Editing a minibinder against a DUF2202 protein

The target, a DUF2202 domain-containing protein from Gemmatimonadota (possibly one domain of it): MACGADEGPVAPTVTDTELAGILLAAIQDEYHAEAVYEGVLDDFGQVLPFANIVNAEIRHSTAIARLYENRGWDVPLNEWTPVDVPHFRTIVQACAVGVEGELANIALYDDLLAGVTLPLDVLQVFSTNRAASLEHHLPAFERCSEGVWTSG

The starting binder, 65 residues long: MSESEEFFAVLFRILMKDYSEEERARFLARFREDIRRAEEAPSFNERYNRLGRVFFRFRSEVLNR

In silico complex, binder last:
């Protein structure tokens, strides 16, 4: 009995050049989020949830950087600065933009995870980063954007 | 097609899957000058910074995100 051919559609595999573009999209999204959240901390001090989530963005971009390193590729540095990103008049406004940013991050990972067949290490990093955004960052920003946080 | 254009071709294929190939090509052409300017960057990091800004402009103008 011959092994059955794969009956379902399979997302195409990626070339190295294509993967570099995919990693660029992912790492730039994490770098940009870090810069935005650092800008909030510059303007308002060490306010939650930004103080905690900015550290998570650094962990996310570090995990993606390792995917470059595993391939012997140069690792792009974060060139975004707080001067390069939007600033907000209030913490509630910043949190509302945080909600939008986390939703965009989750959508980006959903598209990348569904759109191509990724190497296992890439798949694991993207899935983990997406889960943090969905399960932790988004709810924290949603609570803050609705005014459900206490001034310290 | 340049290496940087290949970057964006794959991203357009994935992120604009509901668009026709002709529509994706027109949007790629719209960003071609910015992509070319990224290739003129004096360093790897400046090139990636410029490509990142192209990516965010694409998200804003095409994906409305």

The site on the target includes a helical stretch from Thr17 to His32, a loop from Asp74 to Trp80 with Asp84 beyond it, and a patch around Leu108. It mixes nonpolar surface with acidic side chains, and the binder meets it mainly with helices 1 and 3. All structures and binding effects here are computed, and none is an experimental measurement.

Step 1 is F55L/F56L, in helix 3. The binder's Phe55 rests on the target's Ala25 and Leu108, and Phe56 on Gln28, Asp29, His32 and Trp80. How would binding shift?

Prediction: It would likely weaken. Leu55 touches the target's Leu24 and Ala25, while Leu56 keeps only His32 and Trp80. Losing reach to Leu108 may matter, but neither edit can be blamed alone.

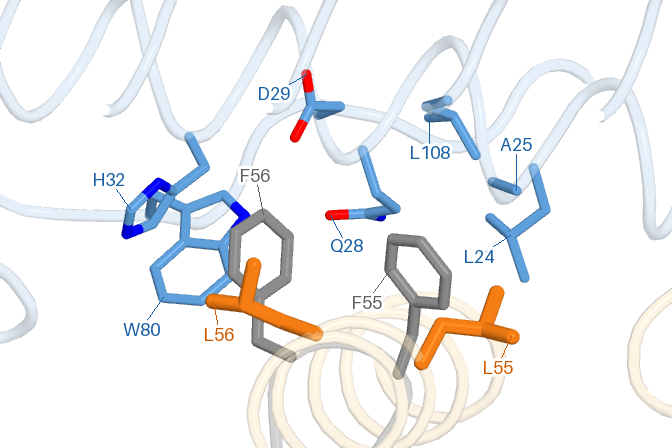
F55L/F56L beside the target's Ala25, His32, Trp80 and Leu108, with old side chains gray, new ones orange and target residues blue. These views use one predicted model apiece and draw its polar contacts as dashes; the text goes by what most predictions agree on, which may be fewer bonds.

Step 2 is R53K. The binder's Arg53 lies against the target's Trp80 and forms a salt bridge with Asp84. Would you expect lysine to destabilise the complex?

Prediction: Yes, the complex is likely much destabilised. Lys53 keeps both interactions, so the contacts do not explain the loss. Arginine's flat, charged end may suit a tryptophan ring and a carboxylate better.

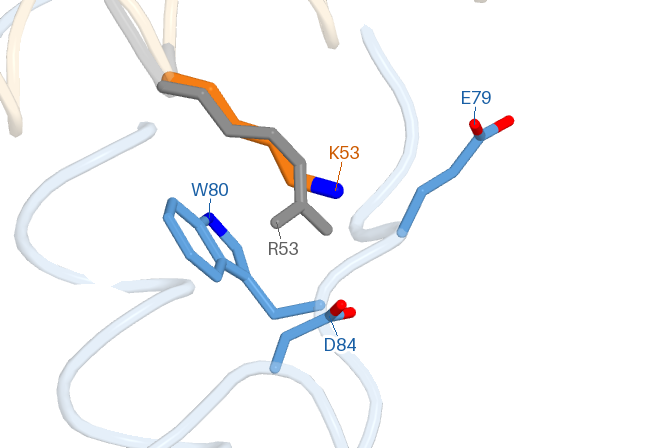
R53K with the target's Glu79, Trp80 and Asp84.

Step 3 is F7M/N49H. The binder's Phe7, in helix 1, covers the target's Thr17, Ala20, Gly21 and Leu24, while Asn49, in helix 3, touches Glu79. Does the pair weaken or strengthen binding?

Prediction: It strengthens binding, and both edits carry forward into the running best. Each new residue keeps its predecessor's partners. Flexible methionine may fit the shallow surface better, but its share cannot be separated from histidine's.

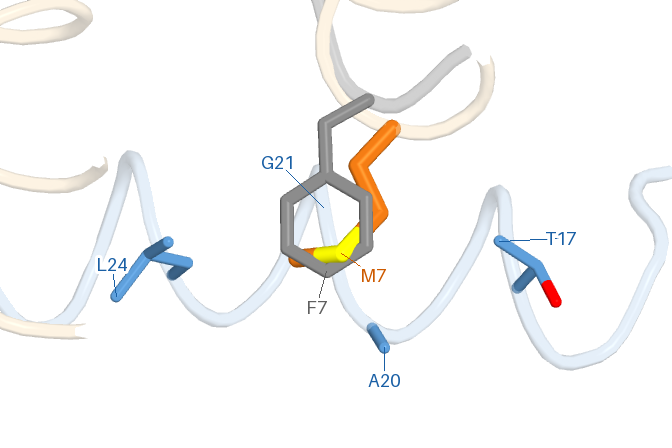
F7M against the target's Thr17, Ala20, Gly21 and Leu24.

Step 4 is R59L. In the running best, Arg59 of helix 3 hydrogen-bonds to the backbone of the target's Ala104 and leans on Leu108. What's the likely effect?

Prediction: Likely a large loss in binding. The binder shifts, and Leu59 meets the target's Gln28 and Trp80 instead. The position probably needs arginine's reach and hydrogen-bonding tip.

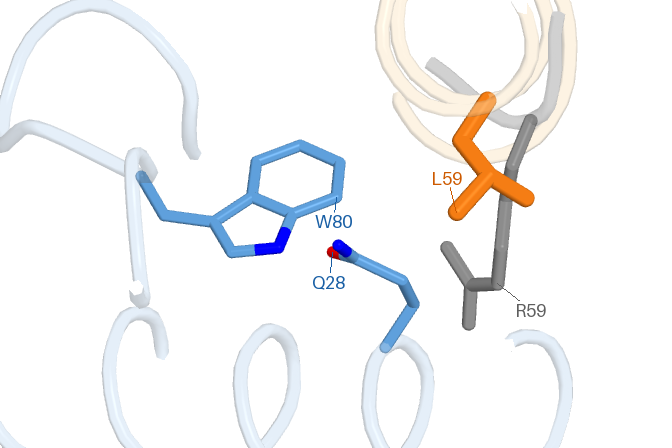
R59L near the target's Gln28 and Trp80, with the old binder laid onto the new pose.

Step 5 is L51P. The binder's Leu51, in helix 3, sits against the target's Leu24. How would binding respond to proline?

Prediction: It would likely weaken sharply. Pro51 has no lasting contact, and the binder's Met7 also leaves the target's Ala20 and Leu24. Proline probably both removes hydrophobic packing and distorts the helix.

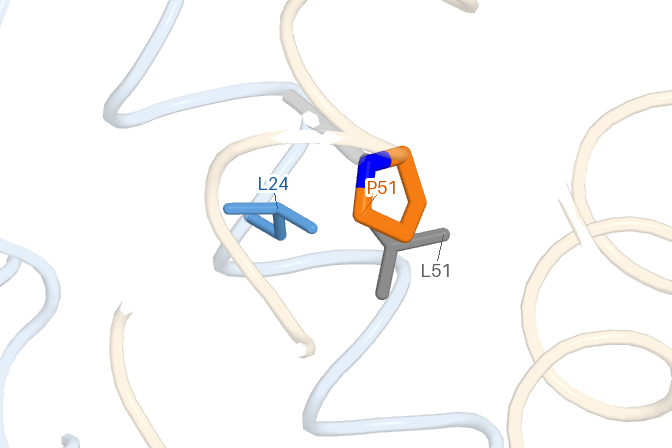
L51P beside the target's Leu24.

Step 6 is G52D. The binder's Gly52 only grazes the target's Leu24 and Gln28. Would you expect aspartate to destabilise the complex?

Prediction: Yes, probably severely. Asp52 presses on the target's Leu24, which the binder's Met7 no longer touches. The likely cost is crowding a charge against a nonpolar side chain.

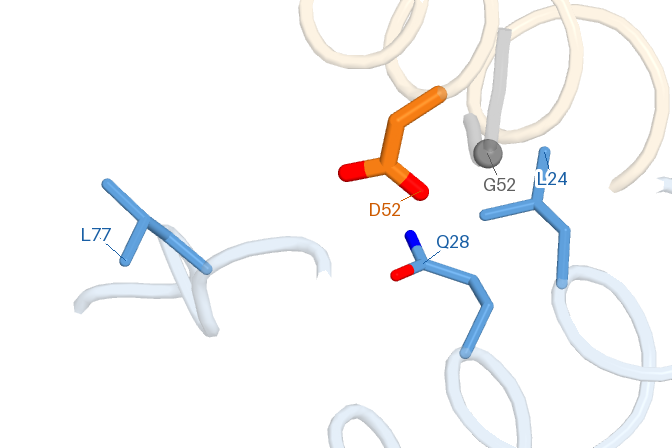
G52D among the target's Leu24, Gln28 and Leu77.

Step 7 is F56I. In the running best, Phe56 contacts the target's His32 and Trp80. Does isoleucine weaken or strengthen binding?

Prediction: It strengthens binding, and F56I joins the running best. Ile56 keeps both partners, while the binder's Leu11 and Leu15 regain the target's Gly21 and Leu108, respectively. A more compact side chain may let helix 1 settle better.

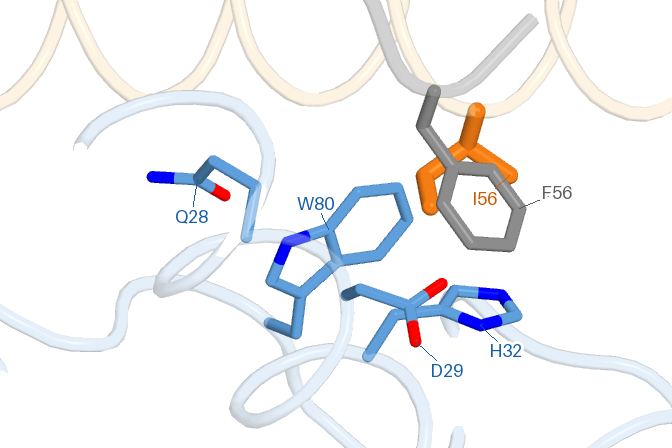
F56I with the target's Gln28, Asp29, His32 and Trp80.

Step 8 is N45D. The binder's Asn45, in helix 3, hydrogen-bonds to the backbone of the target's Leu77 and touches Leu77 and Glu79. What's the likely effect?

Prediction: Likely no real change, so Asn45 stays. Asp45 preserves these contacts, which seems to matter more than bringing a like charge near the target's Glu79.

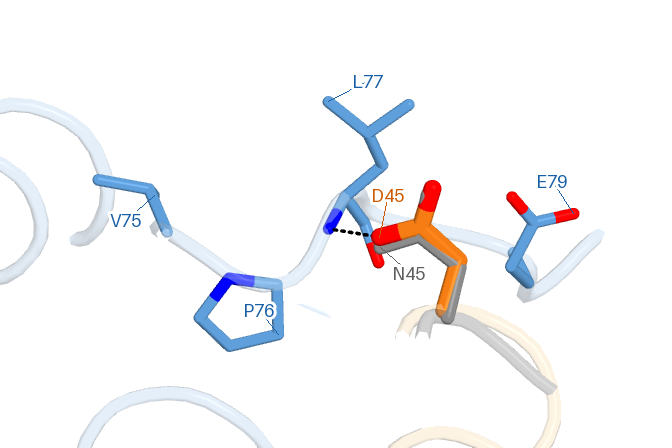
N45D at the target's Val75, Pro76, Leu77 and Glu79.

Step 9 is L51D, at the binder leucine that meets the target's Leu24. How would binding shift?

Prediction: It would likely weaken greatly. No reliable bound arrangement emerges, so the new contacts are unknown. Together with the proline result, this suggests that the position needs nonpolar packing.

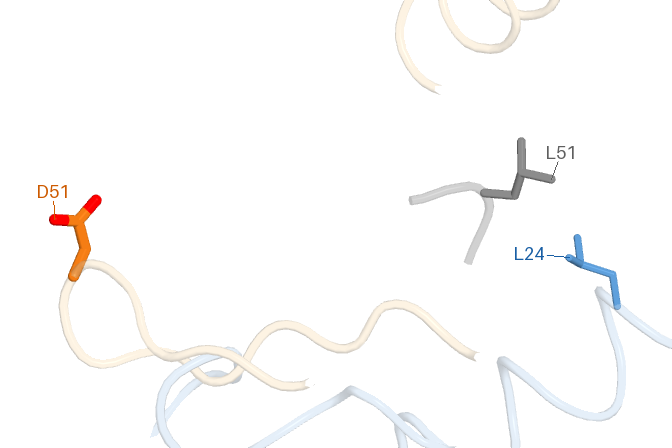
L51D near the target's Leu24, with the variant laid onto the earlier design's pose.

Step 10 is L15Y. The binder's Leu15, in helix 1, nestles against the target's Leu108 and Asp111. Would you expect tyrosine to destabilise the complex?

Prediction: Yes, likely by a wide margin. The binder moves, Tyr15 touches the target's Ala25 and hydrogen-bonds to its backbone, and the binder's Phe44 leaves Val75 and Pro76. The ring is probably too large for leucine's place.

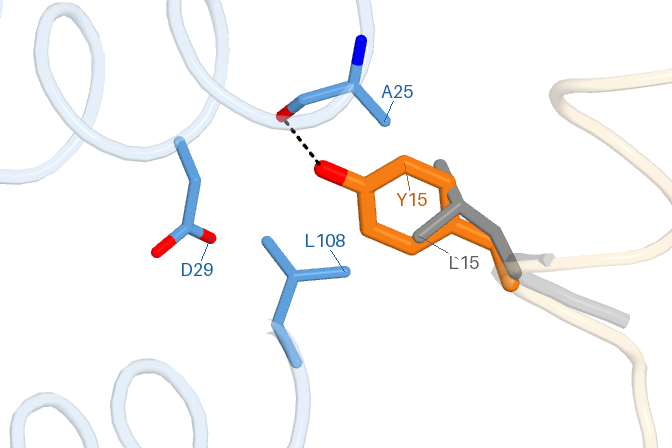
L15Y with the target's Ala25, Asp29 and Leu108, the old binder laid onto the new pose.

Step 11 is F44W/R59S. The binder's Phe44, in helix 3, lies on the target's Asp74, Val75 and Pro76, while Arg59 reaches Ala104 and Leu108. Does the pair weaken or strengthen binding?

Prediction: It weakens binding greatly, leaving no trustworthy placement of the binder. Losing arginine again may be enough, given step 4, so tryptophan cannot be judged separately.

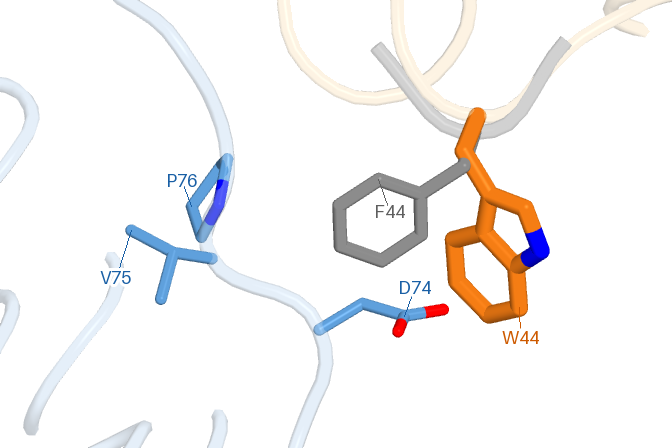
F44W by the target's Asp74, Val75 and Pro76, with the variant laid onto the earlier design's pose.

Step 12 is E3P/L11I, in helix 1. The binder's Glu3 brushes the target's Thr17, and Leu11 covers Gly21 and Ala25. What's the likely effect?

Prediction: Likely no real change, and neither edit is kept. Pro3 makes no regular contact, and Ile11 retains both partners. An edit at the fringe and a swap of similar size apparently disturb little.

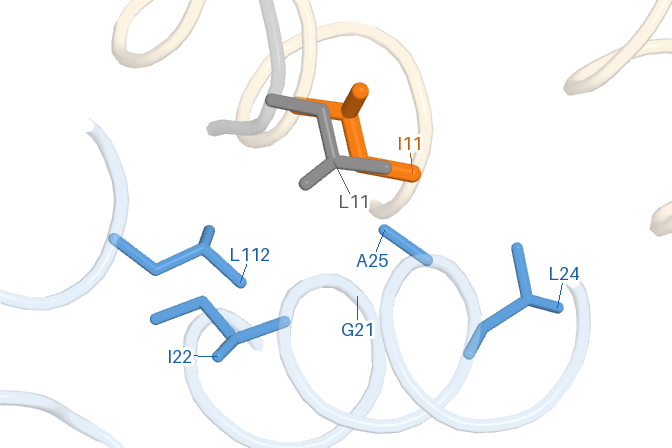
L11I among the target's Gly21, Ile22, Leu24, Ala25 and Leu112.

Step 13 is E6A. The binder's Glu6, in helix 1, rests on the target's Thr17. How would binding shift?

Prediction: It would probably not shift, so Glu6 stays. Ala6 hardly reaches the threonine, suggesting that this contact contributes little.

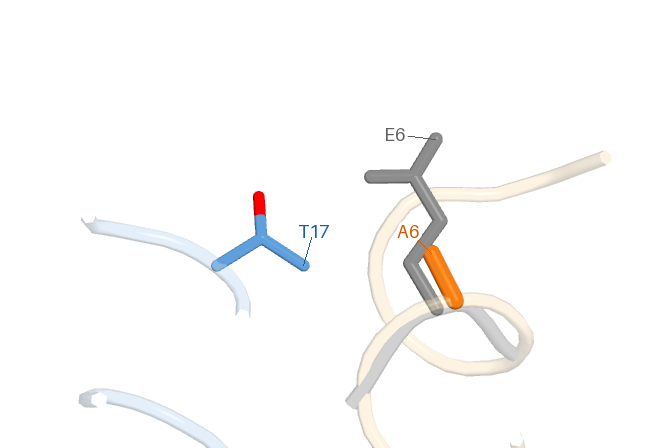
E6A beside the target's Thr17.

Step 14 is F8Y/K17H. The binder's Phe8, in helix 1, touches the target's Leu24, and Lys17, in a loop, forms a salt bridge with Asp111. Would you expect the pair to destabilise the complex?

Prediction: No, stability likely stays the same, and the running best is unchanged. Tyr8 keeps its partner, while His17 has no steady contact. The salt bridge appears dispensable, although the edits could offset each other.

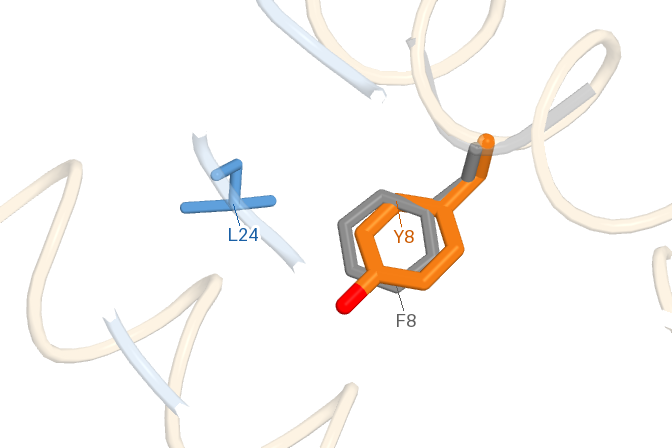
F8Y against the target's Leu24.

Step 15 is V10A. The binder's Val10, in helix 1, contacts the target's Glu18 and Ile22. Does alanine weaken or strengthen binding?

Prediction: It strengthens binding, and V10A joins the running best. Ala10 touches the target's Thr17 and Glu18. The binder's Leu15 gains Leu112, and its Arg59 trades a backbone hydrogen bond for a salt bridge with Asp29. Alanine favors helices and may let this one sit closer.

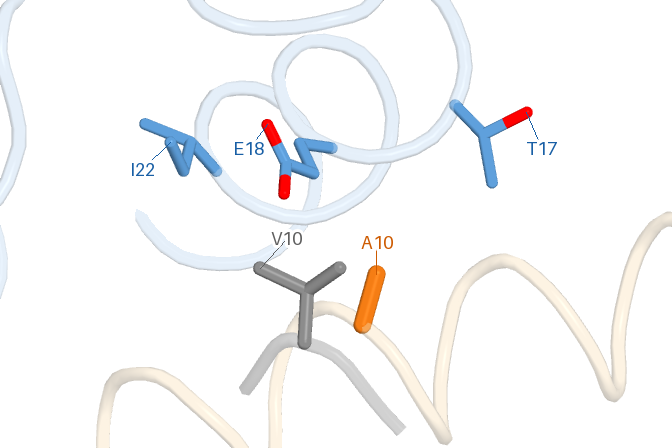
V10A with the target's Thr17, Glu18 and Ile22.

Step 16 is N45S, at the binder asparagine that touches the target's Leu77 and Glu79 and hydrogen-bonds to the Leu77 backbone. What's the likely effect?

Prediction: Likely no real change, so Asn45 stays. Ser45 makes the same contacts, as aspartate does, suggesting that several small polar residues can serve here.

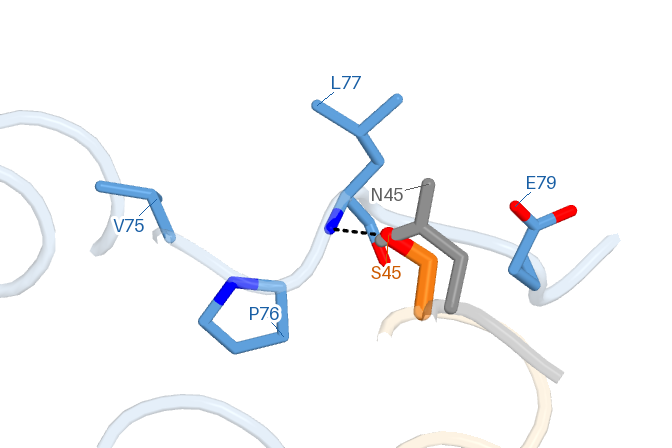
N45S at the target's Val75, Pro76, Leu77 and Glu79.

The best design overall carries F7M/V10A/N49H/F56I. It is predicted to bind far better than the start, with a confidently modelled interface.

Its sequence: MSESEEMFAALFRILMKDYSEEERARFLARFREDIRRAEEAPSFNERYHRLGRVFIRFRSEVLNR

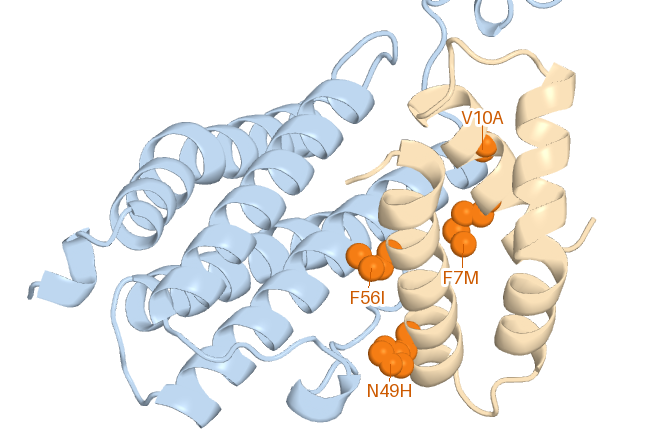
The final complex, with the target pale blue, the binder pale orange and side chains that differ from the start as orange spheres.

The predictions favor a binder with compact, nonpolar side chains along the target's helices. On the binder, that means leucine at 51 against the target's Leu24, leucine at 15 against Leu108 and Leu112, isoleucine at 56 against His32 and Trp80, and alanine at 10 beside Thr17 and Glu18. The binder's Met7 and His49 are favored as a pair. Its Phe44 and Tyr48 cover the target's Pro76, and its Phe55 covers Ala25 and Leu108, though none of these is tested alone.

The favored polar anchors are arginines at binder positions 53 and 59, facing the target's Asp84 and Asp29, plus a small polar residue at 45 for the Leu77 backbone. Binder position 6 tolerates trimming. The edits to avoid, by these predictions, are aspartate at 51 or 52, proline at 51, a bulky ring at 15, and replacement of either arginine, even by lysine at 53.